Fitting an antibody Fv to an archaeal Toprim domain protein

A surface that mixes acidic, basic and nonpolar side chains poses a chemical problem: a binder must cover the greasy patches while finding partners for the charges it takes out of water. The helices and loops of a Toprim domain-containing protein from a Thermoprotei archaeon presented such a surface. Nothing was measured in the laboratory; all structures and binding effects were computational predictions.

Target sequence: MFRINEQTILKLSMKRPEIYLKIREVIEDLNYSAGSVIVEGRHDELVLRSYGYSGKIFRFSDSRMNILEFTEMVAEKCIEPVAILTDFDEEGDRIYKRIKSELQALGIKILDSPRNELYKIASSHGVHTIEGLAHFKPSLFQTSNKPKK

Starting antibody: VH: EVQLQESGPSLVKPSQTLSLTCSVTGDSITRRSWSWIRKFPGNKLEYMGYIDTDGDALYHPSLKSRISITRDTSKNQYYLQLNSVTTEDTATYYCASYNVRVWGAGTTVTVSS VL: DIVLTQSPATLSVTPGDSVSLSCRASQSVVLALHWYQQKSHESPRLLIKYASKLMSGIPSRFSGSGSGTDFTLSINSVETEDFGMYFCQQDEGPLHTFGGGTKLEIK

A model of the two together, with the target as the first chain:
Amino acid sequence: MFRINEQTILKLSMKRPEIYLKIREVIEDLNYSAGSVIVEGRHDELVLRSYGYSGKIFRFSDSRMNILEFTEMVAEKCIEPVAILTDFDEEGDRIYKRIKSELQALGIKILDSPRNELYKIASSHGVHTIEGLAHFKPSLFQTSNKPKK
Amino acid sequence: EVQLQESGPSLVKPSQTLSLTCSVTGDSITRRSWSWIRKFPGNKLEYMGYIDTDGDALYHPSLKSRISITRDTSKNQYYLQLNSVTTEDTATYYCASYNVRVWGAGTTVTVSS
Amino acid sequence: DIVLTQSPATLSVTPGDSVSLSCRASQSVVLALHWYQQKSHESPRLLIKYASKLMSGIPSRFSGSGSGTDFTLSINSVETEDFGMYFCQQDEGPLHTFGGGTKLEIK
Repeated sequence: MFRINEQTILKLSMKRPEIYLKIREVIEDLNYSAGSVIVEGRHDELVLRSYGYSGKIFRFSDSRMNILEFTEMVAEKCIEPVAILTDFDEEGDRIYKRIKSELQALGIKILDSPRNELYKIASSHGVHTIEGLAHFKPSLFQTSNKPKK
Repeated sequence: EVQLQESGPSLVKPSQTLSLTCSVTGDSITRRSWSWIRKFPGNKLEYMGYIDTDGDALYHPSLKSRISITRDTSKNQYYLQLNSVTTEDTATYYCASYNVRVWGAGTTVTVSS
Repeated sequence: DIVLTQSPATLSVTPGDSVSLSCRASQSVVLALHWYQQKSHESPRLLIKYASKLMSGIPSRFSGSGSGTDFTLSINSVETEDFGMYFCQQDEGPLHTFGGGTKLEIK
């Protein structure tokens, strides 16, 4: 039993509906404030859609493009500002910084607050990916139980 | 501050197409999704559908065969078309933001011969 | 789609009474249930988002509770300005839906 300390356990057991609400509020703001979102893959997109994101999404890992090609395509087709929601681990942060730098060099406005807010929620609960935010949907709170009758 | 205003005919004959315009000020229509909602004489609200930032629309299943939501980004307007109307389509029609936080004033459309 | 059933259809009360309005969803909407007030000849006004979060500028006599499929809007000590229509609305699914409404009227 490791990695989930007492504070985290209390947060999960008492606060899963509140965590869900915090995520919904960030996504609600994202729908209002961002024109486009970049994610790594299809599962990240599905999770954002399940939390109510209805705007444009670009998927980096599925594109078969290097970062330069990808950012040029995004700059051509995006609606500004762009939020970058790559994974919250070291590799995802490196991709985020590189994509952000390339898009800014192309004159594209970047919106950082959605990533920062989702990172705060995710890291507080041991989640490192956008896909992983699915852990806070209530169907994941079912403890059901009964092996058989 | 975003403002929405509906415009179009107040009377439409059965079997014709109802066409309404929503004019948006205070925001670009390409920056978020926009909805059409109607309120029937019995005070029931129906969410008809929305148009997203790409210009793609999603419709209530009961209307899917006869509804179209489109936009003109150069005019900052989006539109409702409802084909083959009947008297049961008589309602007050509202445009609204996707999150249903900002509403237009509404326009009443009567369908009768 | 997700059907929202509101009850009662009409609620007749005297100012000062406390009341509860019900909204039941055909499937879980988690906490994605919102309450609107609509007075005659006005556009709907959001009172409560996410079951229980009171919007800025809405009097504290309004409160909401519930999760999943059963939700309640409560008005503690109804005032004359509160009469009108009340709708629940969900956005858990890709298409939003509204309940059929509850009319709050003077007795």

Antibody residues are labelled HC (heavy chain) or LC (light chain) and numbered sequentially along each chain, rather than by an antibody scheme. Residues without a chain label belong to the target.

In the starting model, LC loops lay against the helix running from Pro17 to Glu28, while HC loops reached the stretch around Ser54 and Lys56. Each variant was made from, and compared with, the best design so far.

When alanine was put in place of LC Val29, predicted affinity fell. This CDR-L1 valine had only grazed Tyr20, yet the variant could not be placed reliably on the target. So little contact hardly explained the loss; the branched side chain may have supported its own loop.

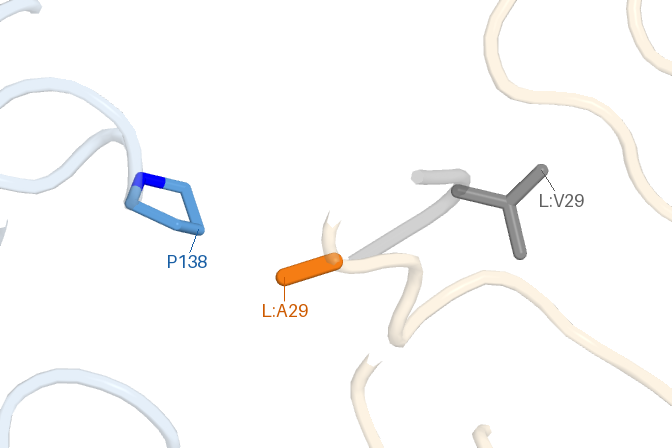
Alanine in place of LC Val29 near Pro138, with the old side chain gray, the new one orange and target residues blue. In every panel, a dashed line is a polar contact in that particular model; some don't hold up in repeat predictions, and the text doesn't count them.

With aspartate in place of HC Ser33, the predicted interface was far better. The CDR-H1 serine had merely brushed Ser54, whereas the aspartate packed against it and the two backbones formed a hydrogen bond. LC Glu92 also gained packing on Pro138. A backbone bond needs no carboxylate, so the mutation may have helped by seating the loop more closely. It was carried forward.

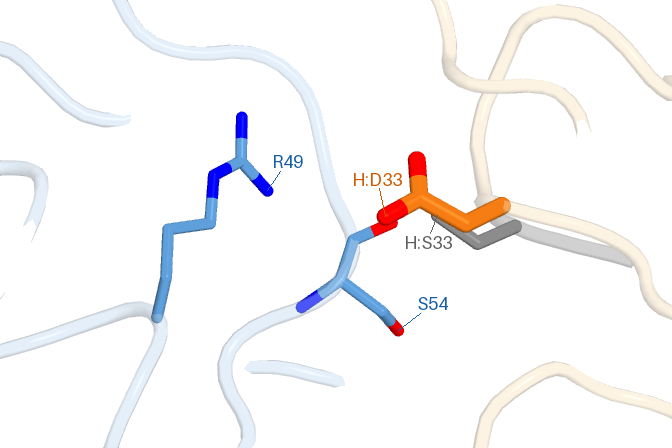
Aspartate in place of HC Ser33, with Arg49 and Ser54.

Tyrosine in place of LC Glu92 brought a large loss of predicted binding. In CDR-L3, the glutamate had formed salt bridges with Arg24 and Lys137, hydrogen-bonded to Tyr20, and packed on Tyr20, Pro138 and Phe141. The variant had no dependable pose. A neutral ring cannot pair charges, which probably mattered in this background.

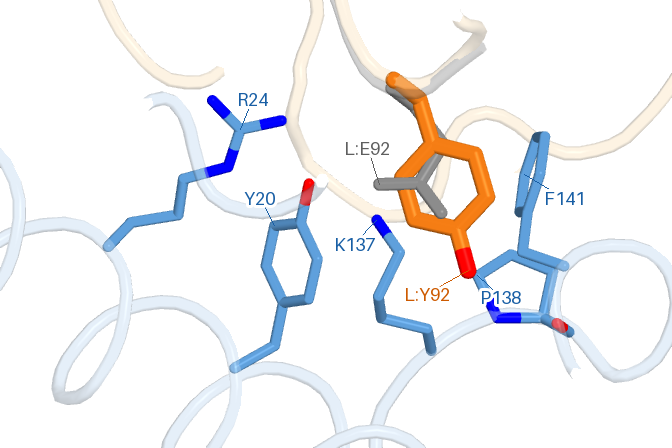
Tyrosine in place of LC Glu92, with Tyr20, Arg24, Lys137, Pro138 and Phe141.

The binder bearing glutamate in place of LC Ser28 and tyrosine in place of LC Lys49 was predicted to underperform the best design so far by a wide margin. The serine had lightly touched Pro138 and Phe141, and the framework lysine had paired with Glu28. The variant's position was uncertain. Either removing that salt bridge or adding charge beside nonpolar residues could have been responsible.

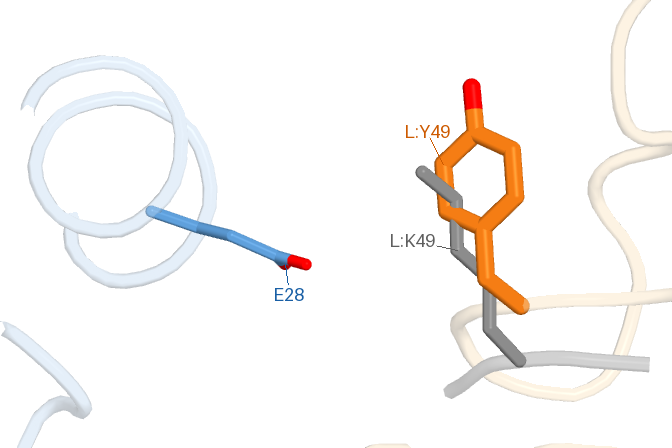
Tyrosine in place of LC Lys49, with Glu28.

Following the introduction of glutamate in place of HC Leu58 and tyrosine in place of LC Glu92, the target was expected to be bound far less well. Neither residue at HC 58 made a lasting contact. LC Tyr92 packed on Tyr20 and Leu21, without the glutamate's salt bridges. The pairing of HC Arg101 with Glu28 also disappeared, as did packing of LC Val30 on Pro138 and LC Leu31 on Tyr20, suggesting that the ring was accommodated at other residues' expense.

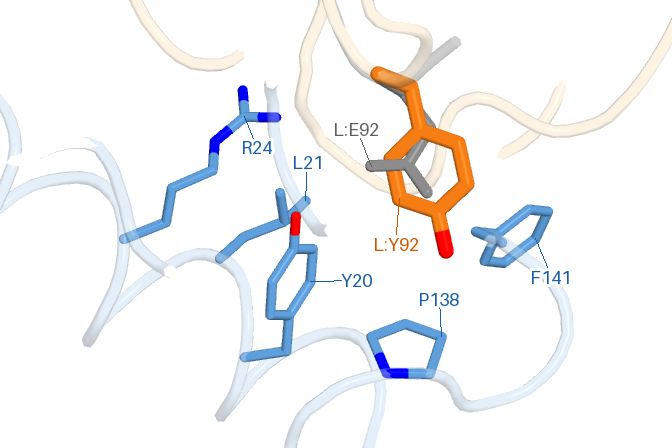
Tyrosine in place of LC Glu92, with Tyr20, Leu21, Arg24, Pro138 and Phe141.

Methionine in place of HC Thr30, arginine in place of LC Lys49 and tyrosine in place of LC Asp91 were evaluated together, giving a much looser predicted binder. No trustworthy pose emerged. The threonine had only skimmed Ile79, and arginine preserved the charge facing Glu28. Losing the aspartate's salt bridge with Arg24 was therefore a plausible cause, though it was not tested alone.

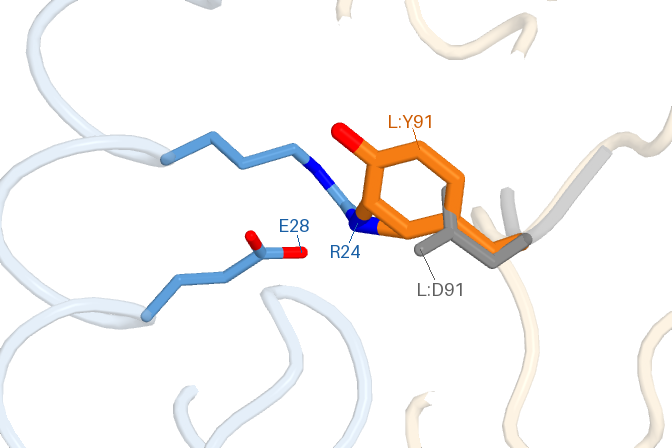
Tyrosine in place of LC Asp91, with Arg24 and Glu28.

When glutamates were put in place of both LC Tyr50 and LC Asp91, predicted affinity dropped sharply. The CDR-L2 tyrosine had lain across Leu21, Arg24 and Glu28, hydrogen-bonding to the last. Its replacement removed a broad ring and would bring negative charge near Glu28, while the longer acid at LC 91 might have fitted Arg24 poorly. Without a reliable pose, these explanations remained tentative.

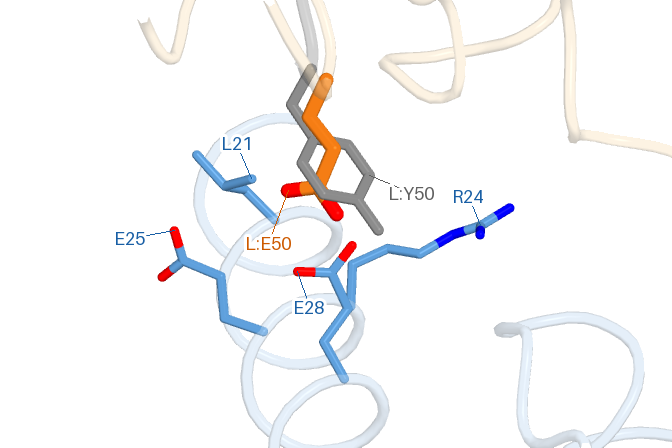
Glutamate in place of LC Tyr50, with Leu21, Arg24, Glu25 and Glu28.

With proline in place of LC Leu31, the computed interface was far worse. Leucine had covered a nonpolar patch formed by Pro17, Tyr20 and Leu21, and the variant found no convincing placement. Proline has less reach and restricts the backbone, so it may have both uncovered the patch and distorted CDR-L1.

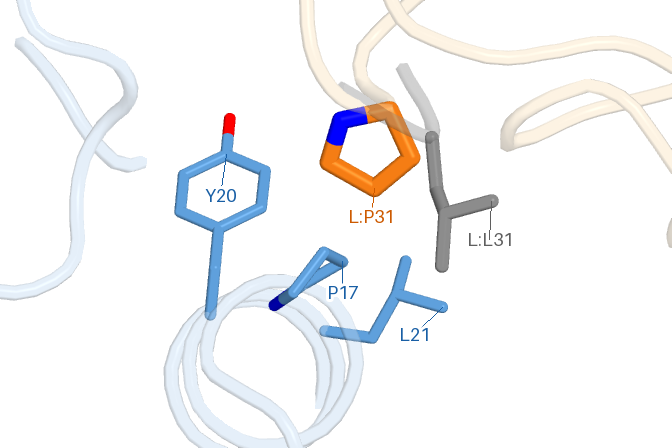
Proline in place of LC Leu31, with Pro17, Tyr20 and Leu21.

Arginine in place of HC Thr30, together with isoleucine in place of LC Ser28, improved predicted binding. The arginine, like the threonine, scarcely met Ile79. The isoleucine packed on Leu10 and Met14, hydrophobic partners that the serine had not reached. LC Glu92 gained backbone hydrogen bonds with Lys137 and Ser139, although LC Leu31 left Tyr20. The new nonpolar packing offered a likely explanation, but neither mutation was isolated. Both were kept.

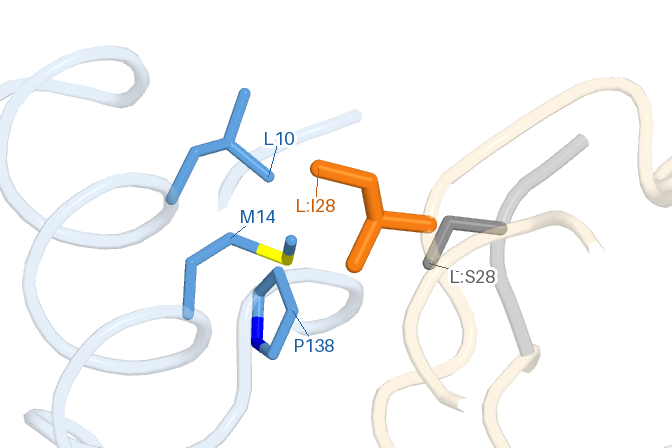
Isoleucine in place of LC Ser28, with Leu10, Met14 and Pro138.

The binder bearing tyrosine in place of HC Asp52 performed far worse in the predictions than the best design so far. This CDR-H2 aspartate had packed against Lys148 in the target's lysine-rich tail and formed a salt bridge with it. The variant's pose was unresolved, so the ring, introduced alone, apparently failed to make up for the charge pair.

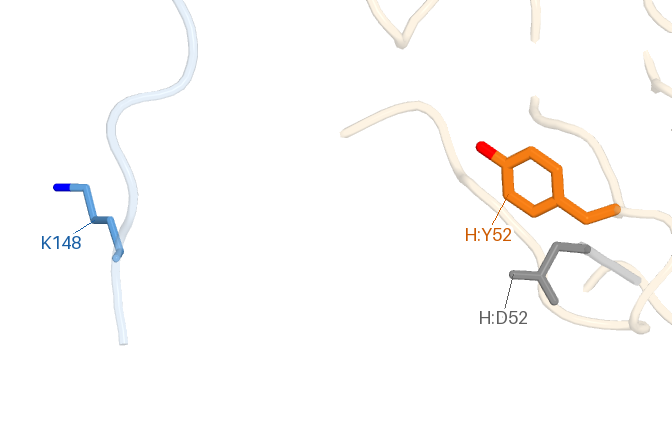
Tyrosine in place of HC Asp52, with Lys148.

With glycine in place of HC Tyr50, tyrosine in place of HC Asp56 and aspartate in place of LC Glu92, the target was expected to be bound less well. Both HC positions had touched the tail only lightly; the glycine lost touch and the new tyrosine stayed marginal. LC Asp92 kept the salt bridge with Lys137 but lost the glutamate's packing and its hydrogen bond to Tyr20, perhaps for lack of reach. HC Thr53 also left Lys56. Gains elsewhere, including HC Tyr98 packing on Asn31, evidently did not compensate.

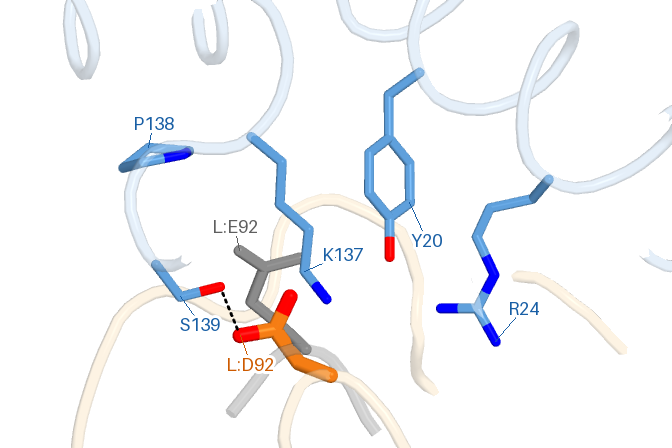
Aspartate in place of LC Glu92, with Tyr20, Arg24, Lys137, Pro138 and Ser139.

Tyrosines in place of both HC Asp52 and LC Glu92 were evaluated next, and gave a looser predicted binder. HC Tyr52 exchanged the Lys148 salt bridge for packing on Lys146 and hydrogen bonds to the backbone of Asn145 and Lys146. LC Tyr92 packed on Tyr20 and Lys137 and kept a backbone bond to the latter, but lost the charge pairing and the bonds to Ser139. HC Asp54 and HC Thr53 parted from Lys56, and LC Ile28 from Met14. The rings found partners, but seemingly not enough to repay these losses.

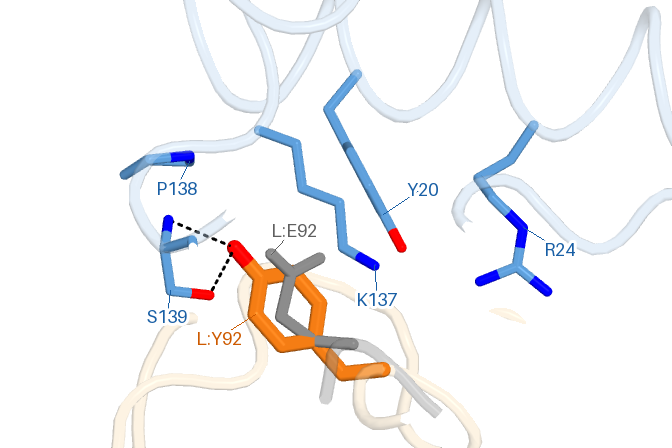
Tyrosine in place of LC Glu92, with Tyr20, Arg24, Lys137, Pro138 and Ser139.

When tyrosine was put in place of HC Arg30, lysine in place of HC Arg31 and isoleucine in place of HC Thr53, predicted affinity fell steeply. The first two positions lost touch with Ile79, and the isoleucine packed on Gly55 but no longer on Lys56. The backbone bond from HC Asp33 to Ser54, the packing of HC Tyr98 on Ser54 and the salt bridge from HC Asp54 to Lys56 also went. Together, the mutations appeared to loosen the HC from this loop.

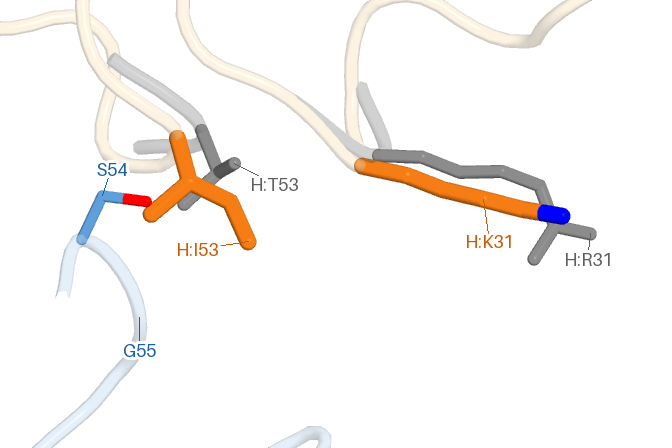
Isoleucine in place of HC Thr53 and lysine in place of HC Arg31, with Ser54 and Gly55.

With tyrosine in place of HC Asp52, glutamate in place of HC Leu58 and tyrosine in place of LC Glu92, the predicted interface was better. HC Tyr52 left Lys148 and packed on Arg49 and Lys146. LC Tyr92 packed on Tyr20 and Lys137, kept the backbone bond to Lys137 and added a hydrogen bond to the backbone of Pro138. LC Pro94 gained packing on Ser144, though the salt bridge from HC Asp54 to Lys56 was lost.

Only HC Glu58 separated this variant from the one with the two tyrosines alone, so it made the difference in that setting. Yet it just grazed Ser144, Asn145 and Lys146, whereas leucine had packed on Pro147, and these contacts did not explain the gain. Its charge may have favored another arrangement of the basic tail. All three mutations were carried forward.

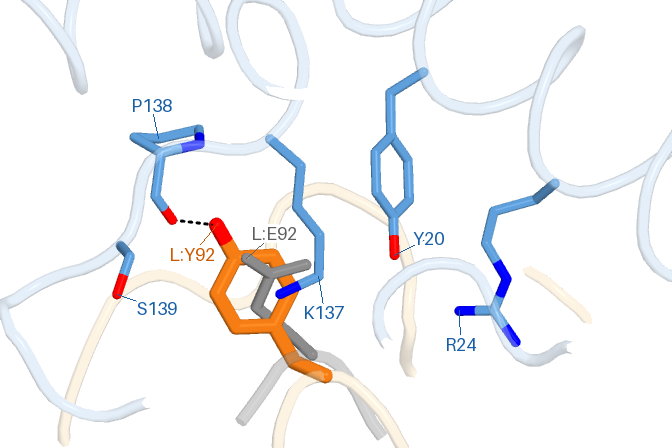
Tyrosine in place of LC Glu92, with Tyr20, Arg24, Lys137, Pro138 and Ser139.

Methionine in place of HC Arg32, serine in place of HC Asp33 and alanine in place of HC Thr53 brought a large loss of predicted binding. The arginine had hydrogen-bonded to the backbone of Asn31 and Ala34, which methionine's side chain could not do. The serine still bonded to Ser54 but lacked the salt bridge that the aspartate had by then formed with Arg49. The alanine kept Gly55 and lost Lys56. The whole pose shifted, plausibly because several anchors weakened at once.

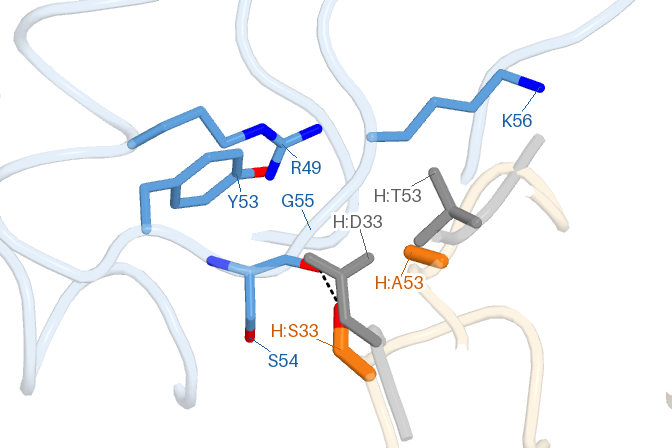
Serine in place of HC Asp33 and alanine in place of HC Thr53, with Arg49, Tyr53, Ser54, Gly55 and Lys56.

The best design overall thus carried HC Arg30, HC Asp33, HC Tyr52, HC Glu58, LC Ile28 and LC Tyr92. Its modelled interface was a confident one, and it was predicted to bind far better than the starting antibody.

Final antibody: VH: EVQLQESGPSLVKPSQTLSLTCSVTGDSIRRRDWSWIRKFPGNKLEYMGYIYTDGDAEYHPSLKSRISITRDTSKNQYYLQLNSVTTEDTATYYCASYNVRVWGAGTTVTVSS VL: DIVLTQSPATLSVTPGDSVSLSCRASQIVVLALHWYQQKSHESPRLLIKYASKLMSGIPSRFSGSGSGTDFTLSINSVETEDFGMYFCQQDYGPLHTFGGGTKLEIK

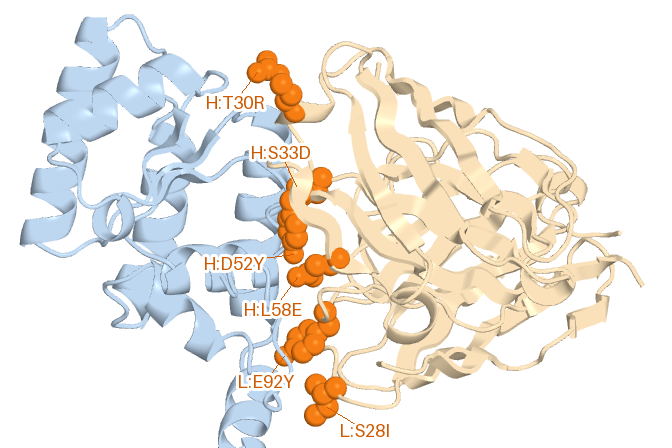
The final complex, with the target pale blue, the antibody pale orange and side chains that differ from the start as orange spheres.

Along the target's helical face, the predictions favored nonpolar side chains at LC 28, 30 and 31, covering Leu10, Met14, Pro17, Tyr20 and Leu21, and tyrosine at LC 50. Complementary charges bordered this patch: LC Asp91 faced Arg24, LC Lys53 faced Glu25, and LC Lys49 and HC Arg101 faced Glu28. On the other side, they favored aspartate at HC 33 for Arg49 and Ser54, with HC Arg32 bonding to the target backbone, HC Thr53 against Gly55 and Lys56, and HC Asp54 and HC Asp56 meeting the tail's lysines. Many of these preferences rested on modelled contacts or grouped mutations rather than single tests.

The predictions disfavored alanine at LC 29, proline at LC 31, and variants that disturbed the partners of Arg24 and Glu28 or the contacts around Ser54. Tyrosines at HC 52 and LC 92 were each disfavored alone, and were favored only together and alongside glutamate at HC 58.